Engineer: Which surface of the target, uridine diphosphate glucose pyrophosphatase, does this nanobody cover?

The target: MNFKNLKEVPFSPSIYIKPKRFTYESRGKNYTWDFIEAKDSVSVLLYHKSLESFVFVRQFRIPLWYHQNNDETYKENANMGYTIELCSGLVDKNLSLEEIAREECVEELGFLPKELEKIGDYYTGFGSGVSKQSFYYAEVDEEDKIAQGGGVDGEQIEAVYVKVCEYESFIKEQIRTPLLDFAYLWFMKHHFKMR

The starting nanobody: EVQLVESGGGLVQPGGSLTLSCAASGSISSRSIMAWYRQAPGKKRELVAGILVKGRLDYADSVKGRFTISRDNAKNSVYLQMNSLRAEDTAVYYCAVFHYSPVVKRHWGQGTLVTVSS

Folding the sequences together gives this model.
Amino acid sequence: MNFKNLKEVPFSPSIYIKPKRFTYESRGKNYTWDFIEAKDSVSVLLYHKSLESFVFVRQFRIPLWYHQNNDETYKENANMGYTIELCSGLVDKNLSLEEIAREECVEELGFLPKELEKIGDYYTGFGSGVSKQSFYYAEVDEEDKIAQGGGVDGEQIEAVYVKVCEYESFIKEQIRTPLLDFAYLWFMKHHFKMR
Amino acid sequence: EVQLVESGGGLVQPGGSLTLSCAASGSISSRSIMAWYRQAPGKKRELVAGILVKGRLDYADSVKGRFTISRDNAKNSVYLQMNSLRAEDTAVYYCAVFHYSPVVKRHWGQGTLVTVSS
């Protein structure tokens, strides 16, 4: 990632990061718990049938870059700060999860999937900011591509096509959460056919 | 039921301009995507331009700066202004409307021919 004038500035109240502090008494003892109010999300494992490939998102994440920059053992390379993720979007109370899933597929990857299959609901961040993540699976083909993708409002999102048979070799060099590998294994269990 | 009728195609010289229109009859969801596609002889149909649900305008690289998509909600219509036309823009142009809520639906027009030739 090439940036210009990267600066850490004093943090002030934000609409994106909402810290909370609760105090409570339990069994005669007083406790304090600090956490961040997090938003729920929807993610889509997108499979392109004719290419026999997943379509993932490669994205730059400043928090990952910061973590790597402060890691004395990390060797800088062209992937610094970049993740491989499922196509994802934040939950909006005005939209169904399936509407969000389809919207994000169009905005980030350019595909409008006809059918969505629910994989499941999962939680993250139990100690510091709980988020419920709802996972869907969708199959597409080139006829379903109705936009260019690449995200909105200055997002720099790159679609990455990974053949199913090449997933394990590709992913070894990538930064991802376990949920990406889970989605892959779910696909291999439920949809992969040796033919 | 949505029906789409394209108009405005024709023969034009290189460097010329055309405006394509697409009139929709029937109910169009407020959460719809409107697009123009084209198909040249012997080639696959390709996306030319679109208006996404959030209003983002989306253009194929080959037409950026030359083509402009717009819509007129009062007339239930979508337009493609084509400027600086080239021979490679010769194709049948199709209007499309896509819905994805509550279910996915895809509506296509019949097409209008644009020929760019001396």
């Amino acid at each position: 990632m090439n940036f210009k004038n990267l600066k850490e500035v004093p943090f002030s109240p934000s609409i994106y990061i909402k810290p909370k502090r609760f105090t409570y008494e339990s069994r005669g003892k007083n406790y304090t718990w600090d956490f961040i109010e997090a938003k729920d999300s929807v993610s889509v494992l997108l499979y392109h049938k004719s290419l026999e490939s997943f379509v993932f998102v490669r994205q730059f994440r400043i928090p990952l870059w910061y973590h790597q920059n402060n890691d004395e053992t990390y060797k800088e390379n062209a992937n610094m700060g970049y993740t491989i993720e499922l196509c994802s979007g934040l939950v909006d109370k005005n939209l169904s999860l399936e509407e969000i899933a389809r919207e994000e597929c169009v905005e980030e990857l350019g595909f409008l999937p006809k059918e969505l299959e629910k994989i499941g609901d999962y939680y993250t961040g139990f100690g510091s900011g709980v988020s419920k993540q709802s996972f869907y699976y969708a199959e597409v083909d080139e006829e379903d591509k109705i936009a260019q993708g690449g995200g909105v409002d200055g997002e720099q999102i790159e679609a990455v096509y990974v053949k199913v048979c090449e997933y394990e070799s590709f992913i070894k060099e990538q930064i991802r959460t376990p949920l990406l590998d889970f989605a892959y294994l779910w696909f291999m269990k439920h949809h992969f056919k040796m033919r | 039921e949505v029906q789409l009728v394209e108009s405005g195609g024709g023969l034009v010289q290189p460097g010329g301009s055309l405006t394509l229109s697409c009139a929709a009859s029937g109910s169009i969801s407020s959460r719809s995507i409107m697009a123009w596609y084209r198909q040249a002889p012997g080639k696959k149909r390709e996306l030319v331009a679109g208006i996404l649900v959030k209003g983002r305008l989306d253009y194929a690289d080959s037409v950026k700066g030359r083509f402009t998509i717009s819509r007129d909600n009062a007339k239930n219509s979508v337009y493609l202004q084509m400027n600086s036309l080239r021979a490679e823009d010769t194709a049948v142009y199709y209007c499309a409307v896509f819905h994805y809520s509550p279910v996915v639906k895809r509506h296509w027009g019949q097409g209008t021919l644009v020929t760019v030739s001396s």

Analyst: It covers a glutamate-rich helix, including Glu99, Arg102, Glu103 and Glu107, and nearby loops carrying Leu95, Leu112, Lys114 and the stretch from Lys145 to Val152. Numbering is sequential along each chain, with no antibody scheme. All structures and outcomes here are computed predictions, not laboratory measurements.

Engineer: Each variant faces the incumbent, the best nanobody so far. What about leucine in place of Asp58, asparagine in place of Tyr100 and leucine in place of Val104?

Analyst: That is predicted to be harmful. In the starting design, Asp58 hydrogen-bonds to the backbone of target Gln148, while Tyr100 and Val104 rest against target Arg102 and Leu112. The variant cannot be placed reliably, so its contacts are unknown.

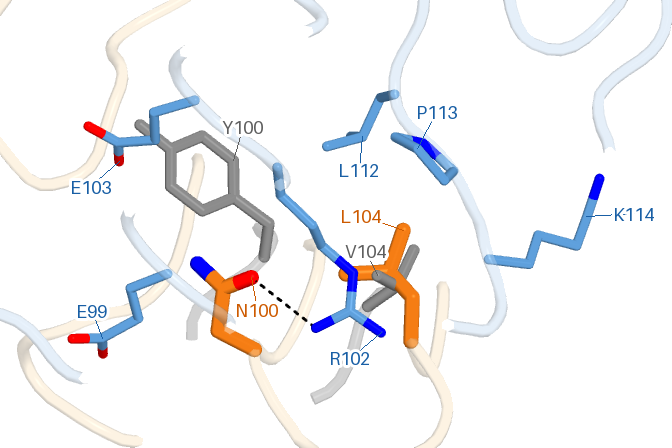
Leucine in place of Val104 and asparagine in place of Tyr100, with old side chains gray, new ones orange, and target residues including Arg102 and Leu112 blue. Throughout, dashed lines are the polar contacts of just the one model drawn; the text follows the consensus of the predictions, so the two can differ.

Engineer: And threonine in place of Asp58, with tryptophan in place of Tyr100?

Analyst: The pair is predicted to be very harmful, and yields no trustworthy pose. Tryptophan may be too bulky for the tyrosine's seat against the target helix, but the threonine could equally be responsible.

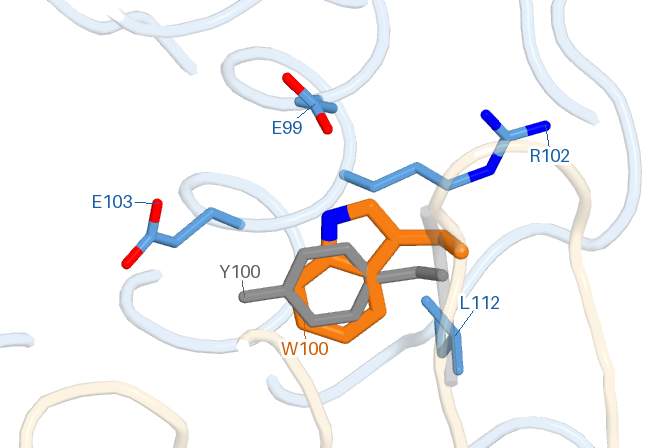
Tryptophan in place of Tyr100, beside target Arg102, Glu103 and Leu112.

Engineer: How about valine in place of Ile33 and glutamate in place of Arg106?

Analyst: This is predicted to be very helpful, and both edits enter the incumbent. The binder's Arg106 pairs with target Asp144 and hydrogen-bonds to the backbone of target Leu112, but sits near the target's positive Lys114. Glutamate gives up those bonds for a salt bridge to that lysine, plausibly turning repulsion into attraction. Valine keeps the contact with target Ile146 but loses target Val106, and the binder's Arg31 gains a bridge to target Glu99. Neither edit can take sole credit.

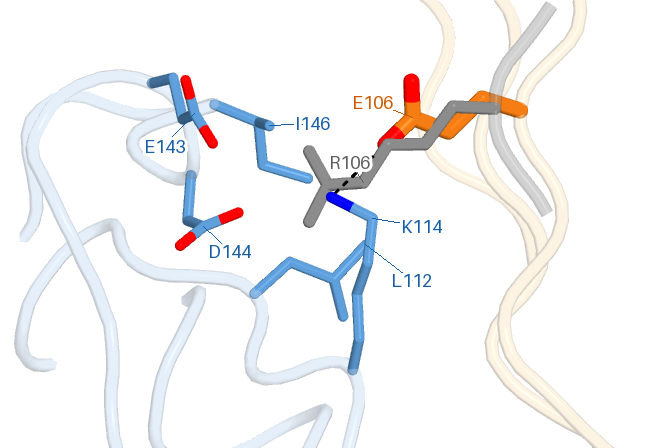
Glutamate in place of Arg106, with target Leu112, Lys114 and Asp144.

Engineer: Suppose we put glycine in place of Leu52 and threonine in place of both Phe98 and Tyr100?

Analyst: Together they are predicted to be severely harmful. The incumbent's Leu52 lies against target Glu107 and Ala147, and both aromatic rings cover target Leu112. No dependable pose emerges, though smaller side chains would presumably bury less surface.

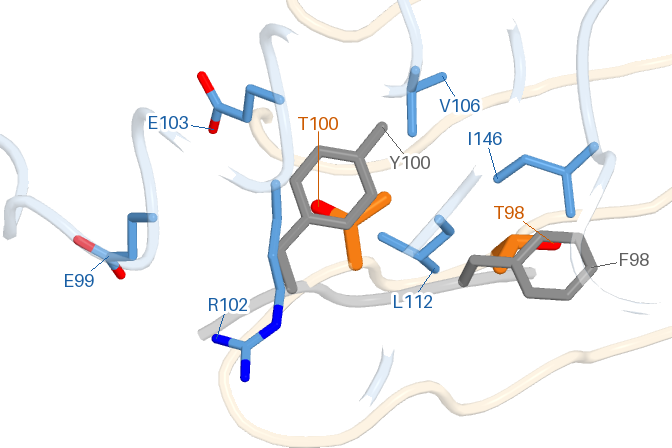
Threonine in place of Phe98 and Tyr100, near target Arg102, Leu112 and Ile146.

Engineer: What of isoleucine in place of Leu52, leucine in place of Phe98 and histidine in place of Tyr100?

Analyst: These too are predicted to be very harmful. They keep more of the original chemistry, yet the placement is uncertain, hinting that exact shape matters somewhere among these contacts.

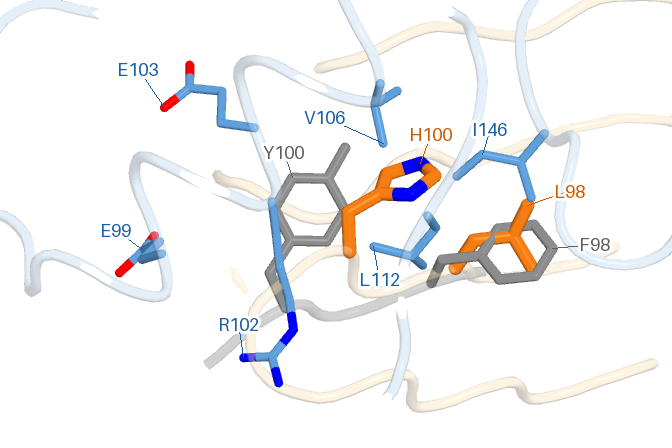
Histidine in place of Tyr100 and leucine in place of Phe98, overlaid on the earlier pose near target Leu112 and Ile146.

Engineer: Take lysine in place of Arg31, with leucine in place of Phe98.

Analyst: That combination is predicted to be highly harmful, with no reliable pose. The binder's Arg31 bridges both Glu99 and Glu103 of the target. Lysine keeps the charge but may span the two less easily, and leucine may cover target Leu112 and Ile146 less well than a ring.

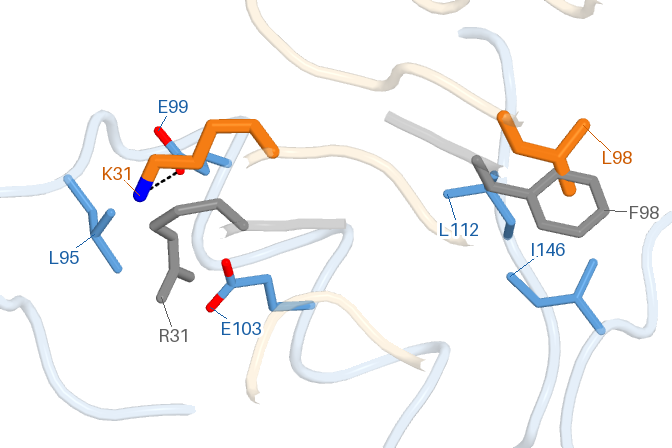
Lysine in place of Arg31 and leucine in place of Phe98, with target Glu99, Glu103, Leu112 and Ile146.

Engineer: And glutamate in place of Arg31, asparagine in place of Leu52 and methionine in place of Asp58?

Analyst: The set is predicted to be very harmful. Its contacts are unresolved, but glutamate would face the acidic helix with a like charge, and methionine cannot readily reproduce the aspartate's hydrogen bond.

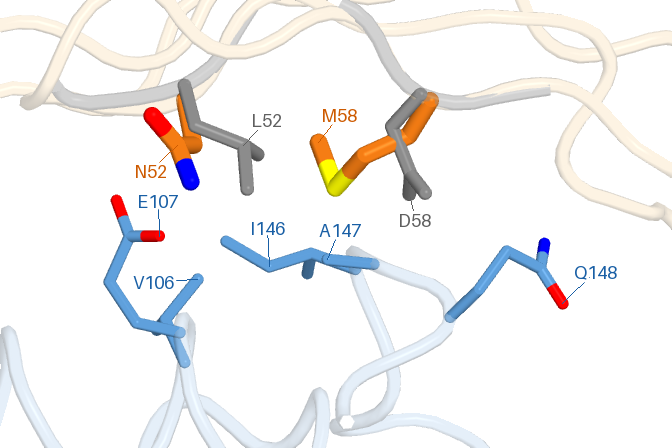
Asparagine in place of Leu52 and methionine in place of Asp58, overlaid on the earlier pose near target Ala147 and Gln148.

Engineer: What happens with glutamine in place of Arg56 and aspartate in place of Tyr100?

Analyst: They are predicted to be strongly harmful. Glutamine touches target Val152 but loses the arginine's bonds to target Glu107. Aspartate forms a salt bridge with target Arg102, yet sits near the like-charged target Glu99 and gives up the ring's packing against target Glu103 and Leu112. A new salt bridge apparently cannot repay those losses.

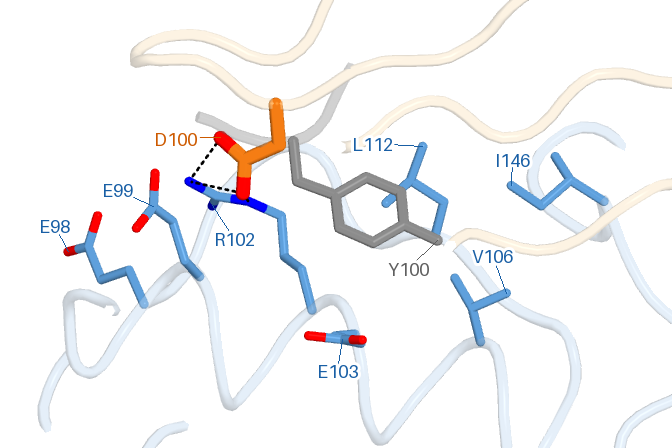
Aspartate in place of Tyr100, among target Glu99, Arg102 and Glu103.

Engineer: Consider isoleucine in place of Val33, aspartate in place of Leu52 and asparagine in place of Tyr59.

Analyst: This trio is predicted to be very harmful and leaves the pose in doubt. Aspartate would put a negative charge where leucine meets target Glu107, which is one possible cause among three edits.

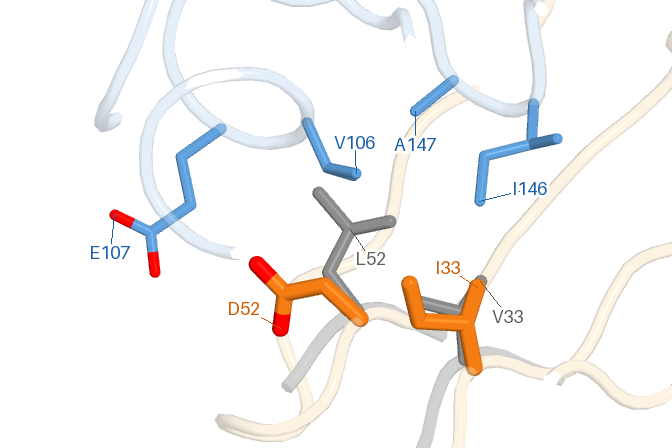
Isoleucine in place of Val33 and aspartate in place of Leu52, near target Glu107, Ile146 and Ala147.

Engineer: What about leucine in place of Tyr59, aspartate in place of Pro102 and glycine in place of Val103?

Analyst: Those are predicted to be helpful, and all three carry forward. Binder position 59 only grazes target Gln148, before and after. The proline's faint contact with target Arg102 disappears, while the glycine now brushes that residue. Elsewhere, the binder's Leu52 and Ser101 lose some packing. These contacts do not explain the gain.

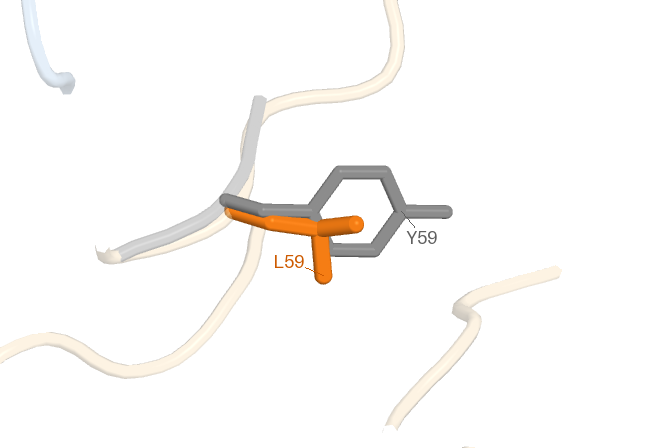
Leucine in place of Tyr59, with no target residue close enough to draw.

Engineer: And lysine in place of Val53, with histidine in place of both Lys54 and Ser101?

Analyst: Against the new incumbent, that is predicted to be very harmful. The salt bridge to target Glu103 moves from binder position 54 to 53, and His101 keeps the hydrogen bond to target Glu99. However, the binder's Arg31, Arg56 and Tyr100 each lose a contact, suggesting that the wider fit is disturbed.

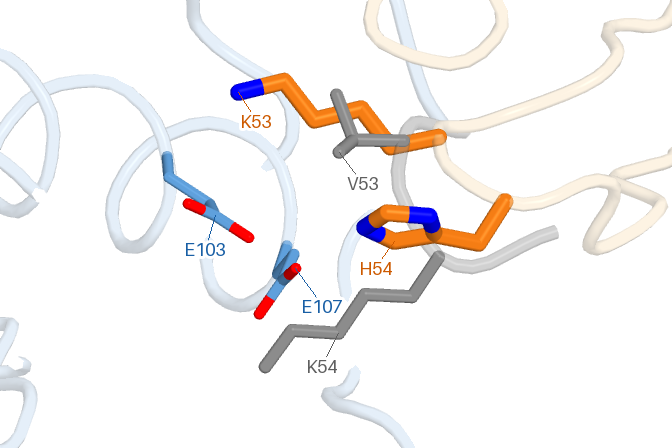
Lysine in place of Val53 and histidine in place of Lys54, with target Glu103 and Glu107.

Engineer: How does leucine in place of both Arg56 and Asp58 fare?

Analyst: It is predicted to be severely harmful. The original residues hydrogen-bond to the target backbone at Gln148, Gly149 and Gly151. Leucine side chains cannot do that, which may be why no convincing pose appears.

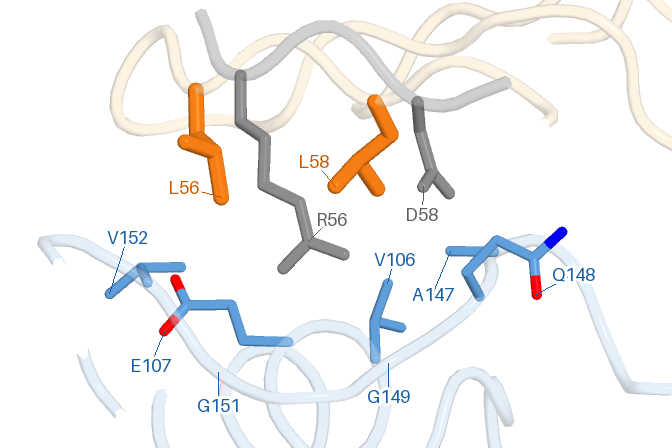
Leucine in place of Arg56 and Asp58, beside target Gln148, Gly149 and Gly151.

Engineer: What about tyrosine in place of Leu59, with threonine in place of both Tyr100 and Ser101?

Analyst: These edits are predicted to be highly harmful. The binder's Tyr100 spans target Glu99, Arg102, Glu103 and Leu112, whereas threonine reaches only the leucine. Binder Thr101 touches target Glu99 without the serine's hydrogen bond, and binder Arg31 and Lys54 each lose a salt bridge. Although binder Arg56 gains one, the hold on the helix seems poorer.

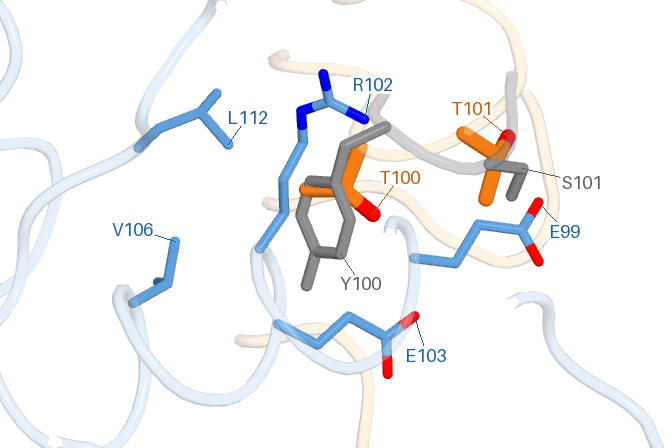
Threonine in place of Tyr100 and Ser101, with target Glu99, Arg102 and Leu112.

Engineer: Suppose it is isoleucine in place of Leu59, lysine in place of Phe98 and tyrosine in place of Ser101?

Analyst: The effect is predicted to be very harmful. Lysine retains target Ile146 but loses target Leu112. Tyrosine reaches target Leu95 and Glu103, while the binder's Arg31 loses both of those partners and target Glu99. The larger ring may be crowding the arginine out.

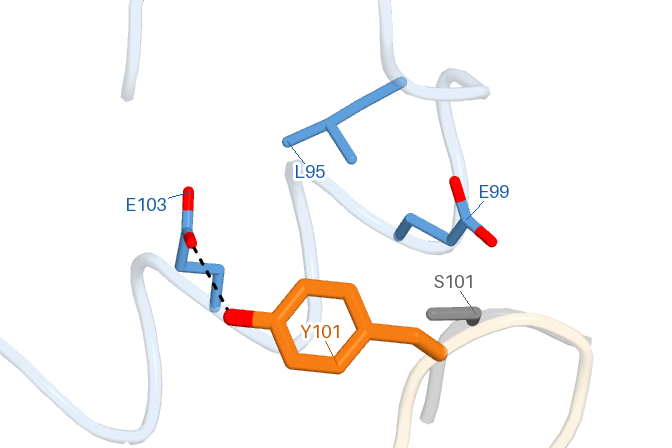
Tyrosine in place of Ser101, near target Leu95, Glu99 and Glu103.

Engineer: And tyrosine in place of Leu52, phenylalanine in place of Arg56 and aspartate in place of Ser101?

Analyst: That set is predicted to be strongly harmful, without a dependable pose. Phenylalanine cannot donate the arginine's hydrogen bonds to the target's glycine loop, and aspartate might repel target Glu99.

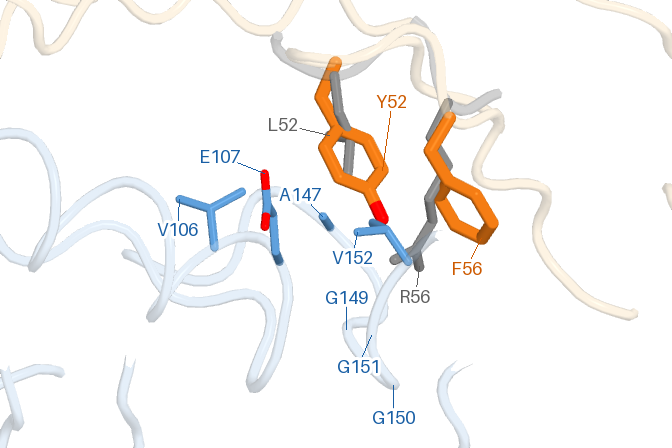
Phenylalanine in place of Arg56 and tyrosine in place of Leu52, with target Ala147, Gly149 and Gly151.

Engineer: What of asparagine in place of Tyr100 and isoleucine in place of Gly103?

Analyst: The two are predicted to be very harmful. The new contacts are uncertain, but removing the ring from the target helix is a plausible cause, and isoleucine may also restrict the binder's loop.

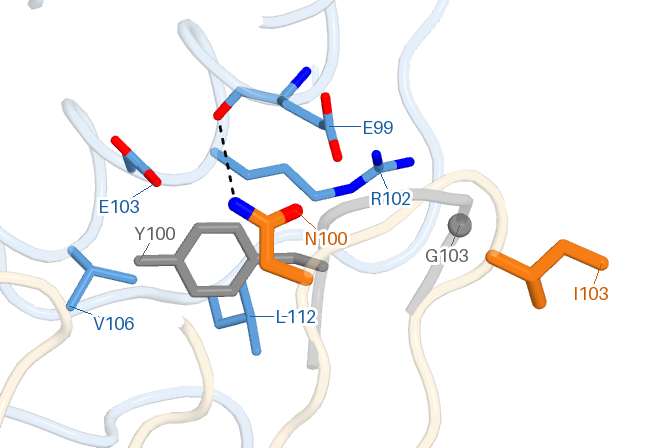
Asparagine in place of Tyr100 and isoleucine in place of Gly103, near target Glu99, Arg102 and Leu112.

Engineer: How about asparagine in place of Arg31, isoleucine in place of Val33 and aspartate in place of Gly103?

Analyst: This is predicted to be highly harmful. Asparagine offers a hydrogen bond to target Glu99 instead of the arginine's salt bridges, and binder Ser101 loses its own bond there. Isoleucine meets target Val106 rather than Ile146, and aspartate finds no steady partner. The lost charge pairing is a reasonable suspect.

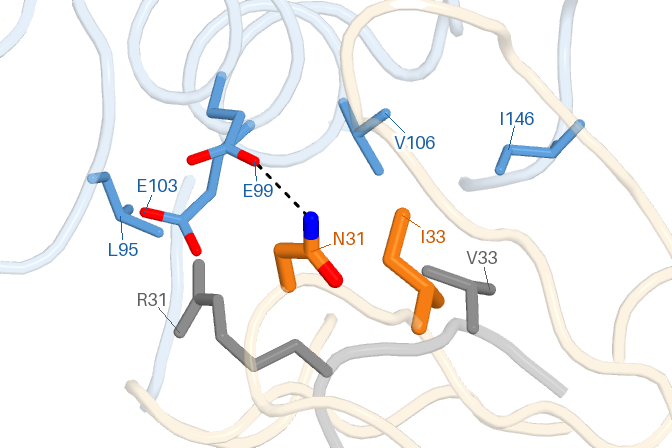
Asparagine in place of Arg31 and isoleucine in place of Val33, with target Glu99, Glu103, Val106 and Ile146.

Engineer: Which design comes out best overall?

Analyst: The one with valine in place of Ile33, leucine in place of Tyr59, aspartate in place of Pro102, glycine in place of Val103 and glutamate in place of Arg106. It is predicted to be far better than the start, with a confidently modelled interface.

Its sequence: EVQLVESGGGLVQPGGSLTLSCAASGSISSRSVMAWYRQAPGKKRELVAGILVKGRLDLADSVKGRFTISRDNAKNSVYLQMNSLRAEDTAVYYCAVFHYSDGVKEHWGQGTLVTVSS

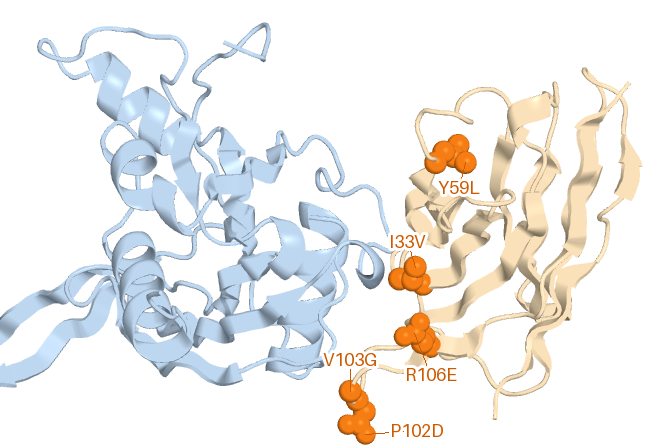
The whole final complex, with the target pale blue, the binder pale orange and side chains that differ from the start as orange spheres.

Engineer: So what does this target want from a binder?

Analyst: The predictions favor matched charges: Arg31 and Lys54 on the binder facing the acidic helix, and Glu106 facing target Lys114. They favor the binder's aromatic Phe98 and Tyr100 over target Leu112 and its surroundings, supported by nonpolar Val33, Leu47, Leu52 and Val104. Binder Tyr37, Arg56 and Asp58 supply hydrogen bonds to the target's loop backbone, and a small Ser101 bonds to target Glu99.

They disfavor replacing those two rings, placing acids against the helix's glutamates, adding bulk at binder position 101, and making positions 56 and 58 hydrophobic. Every variant combines edits, so each preference at a single position remains an inference.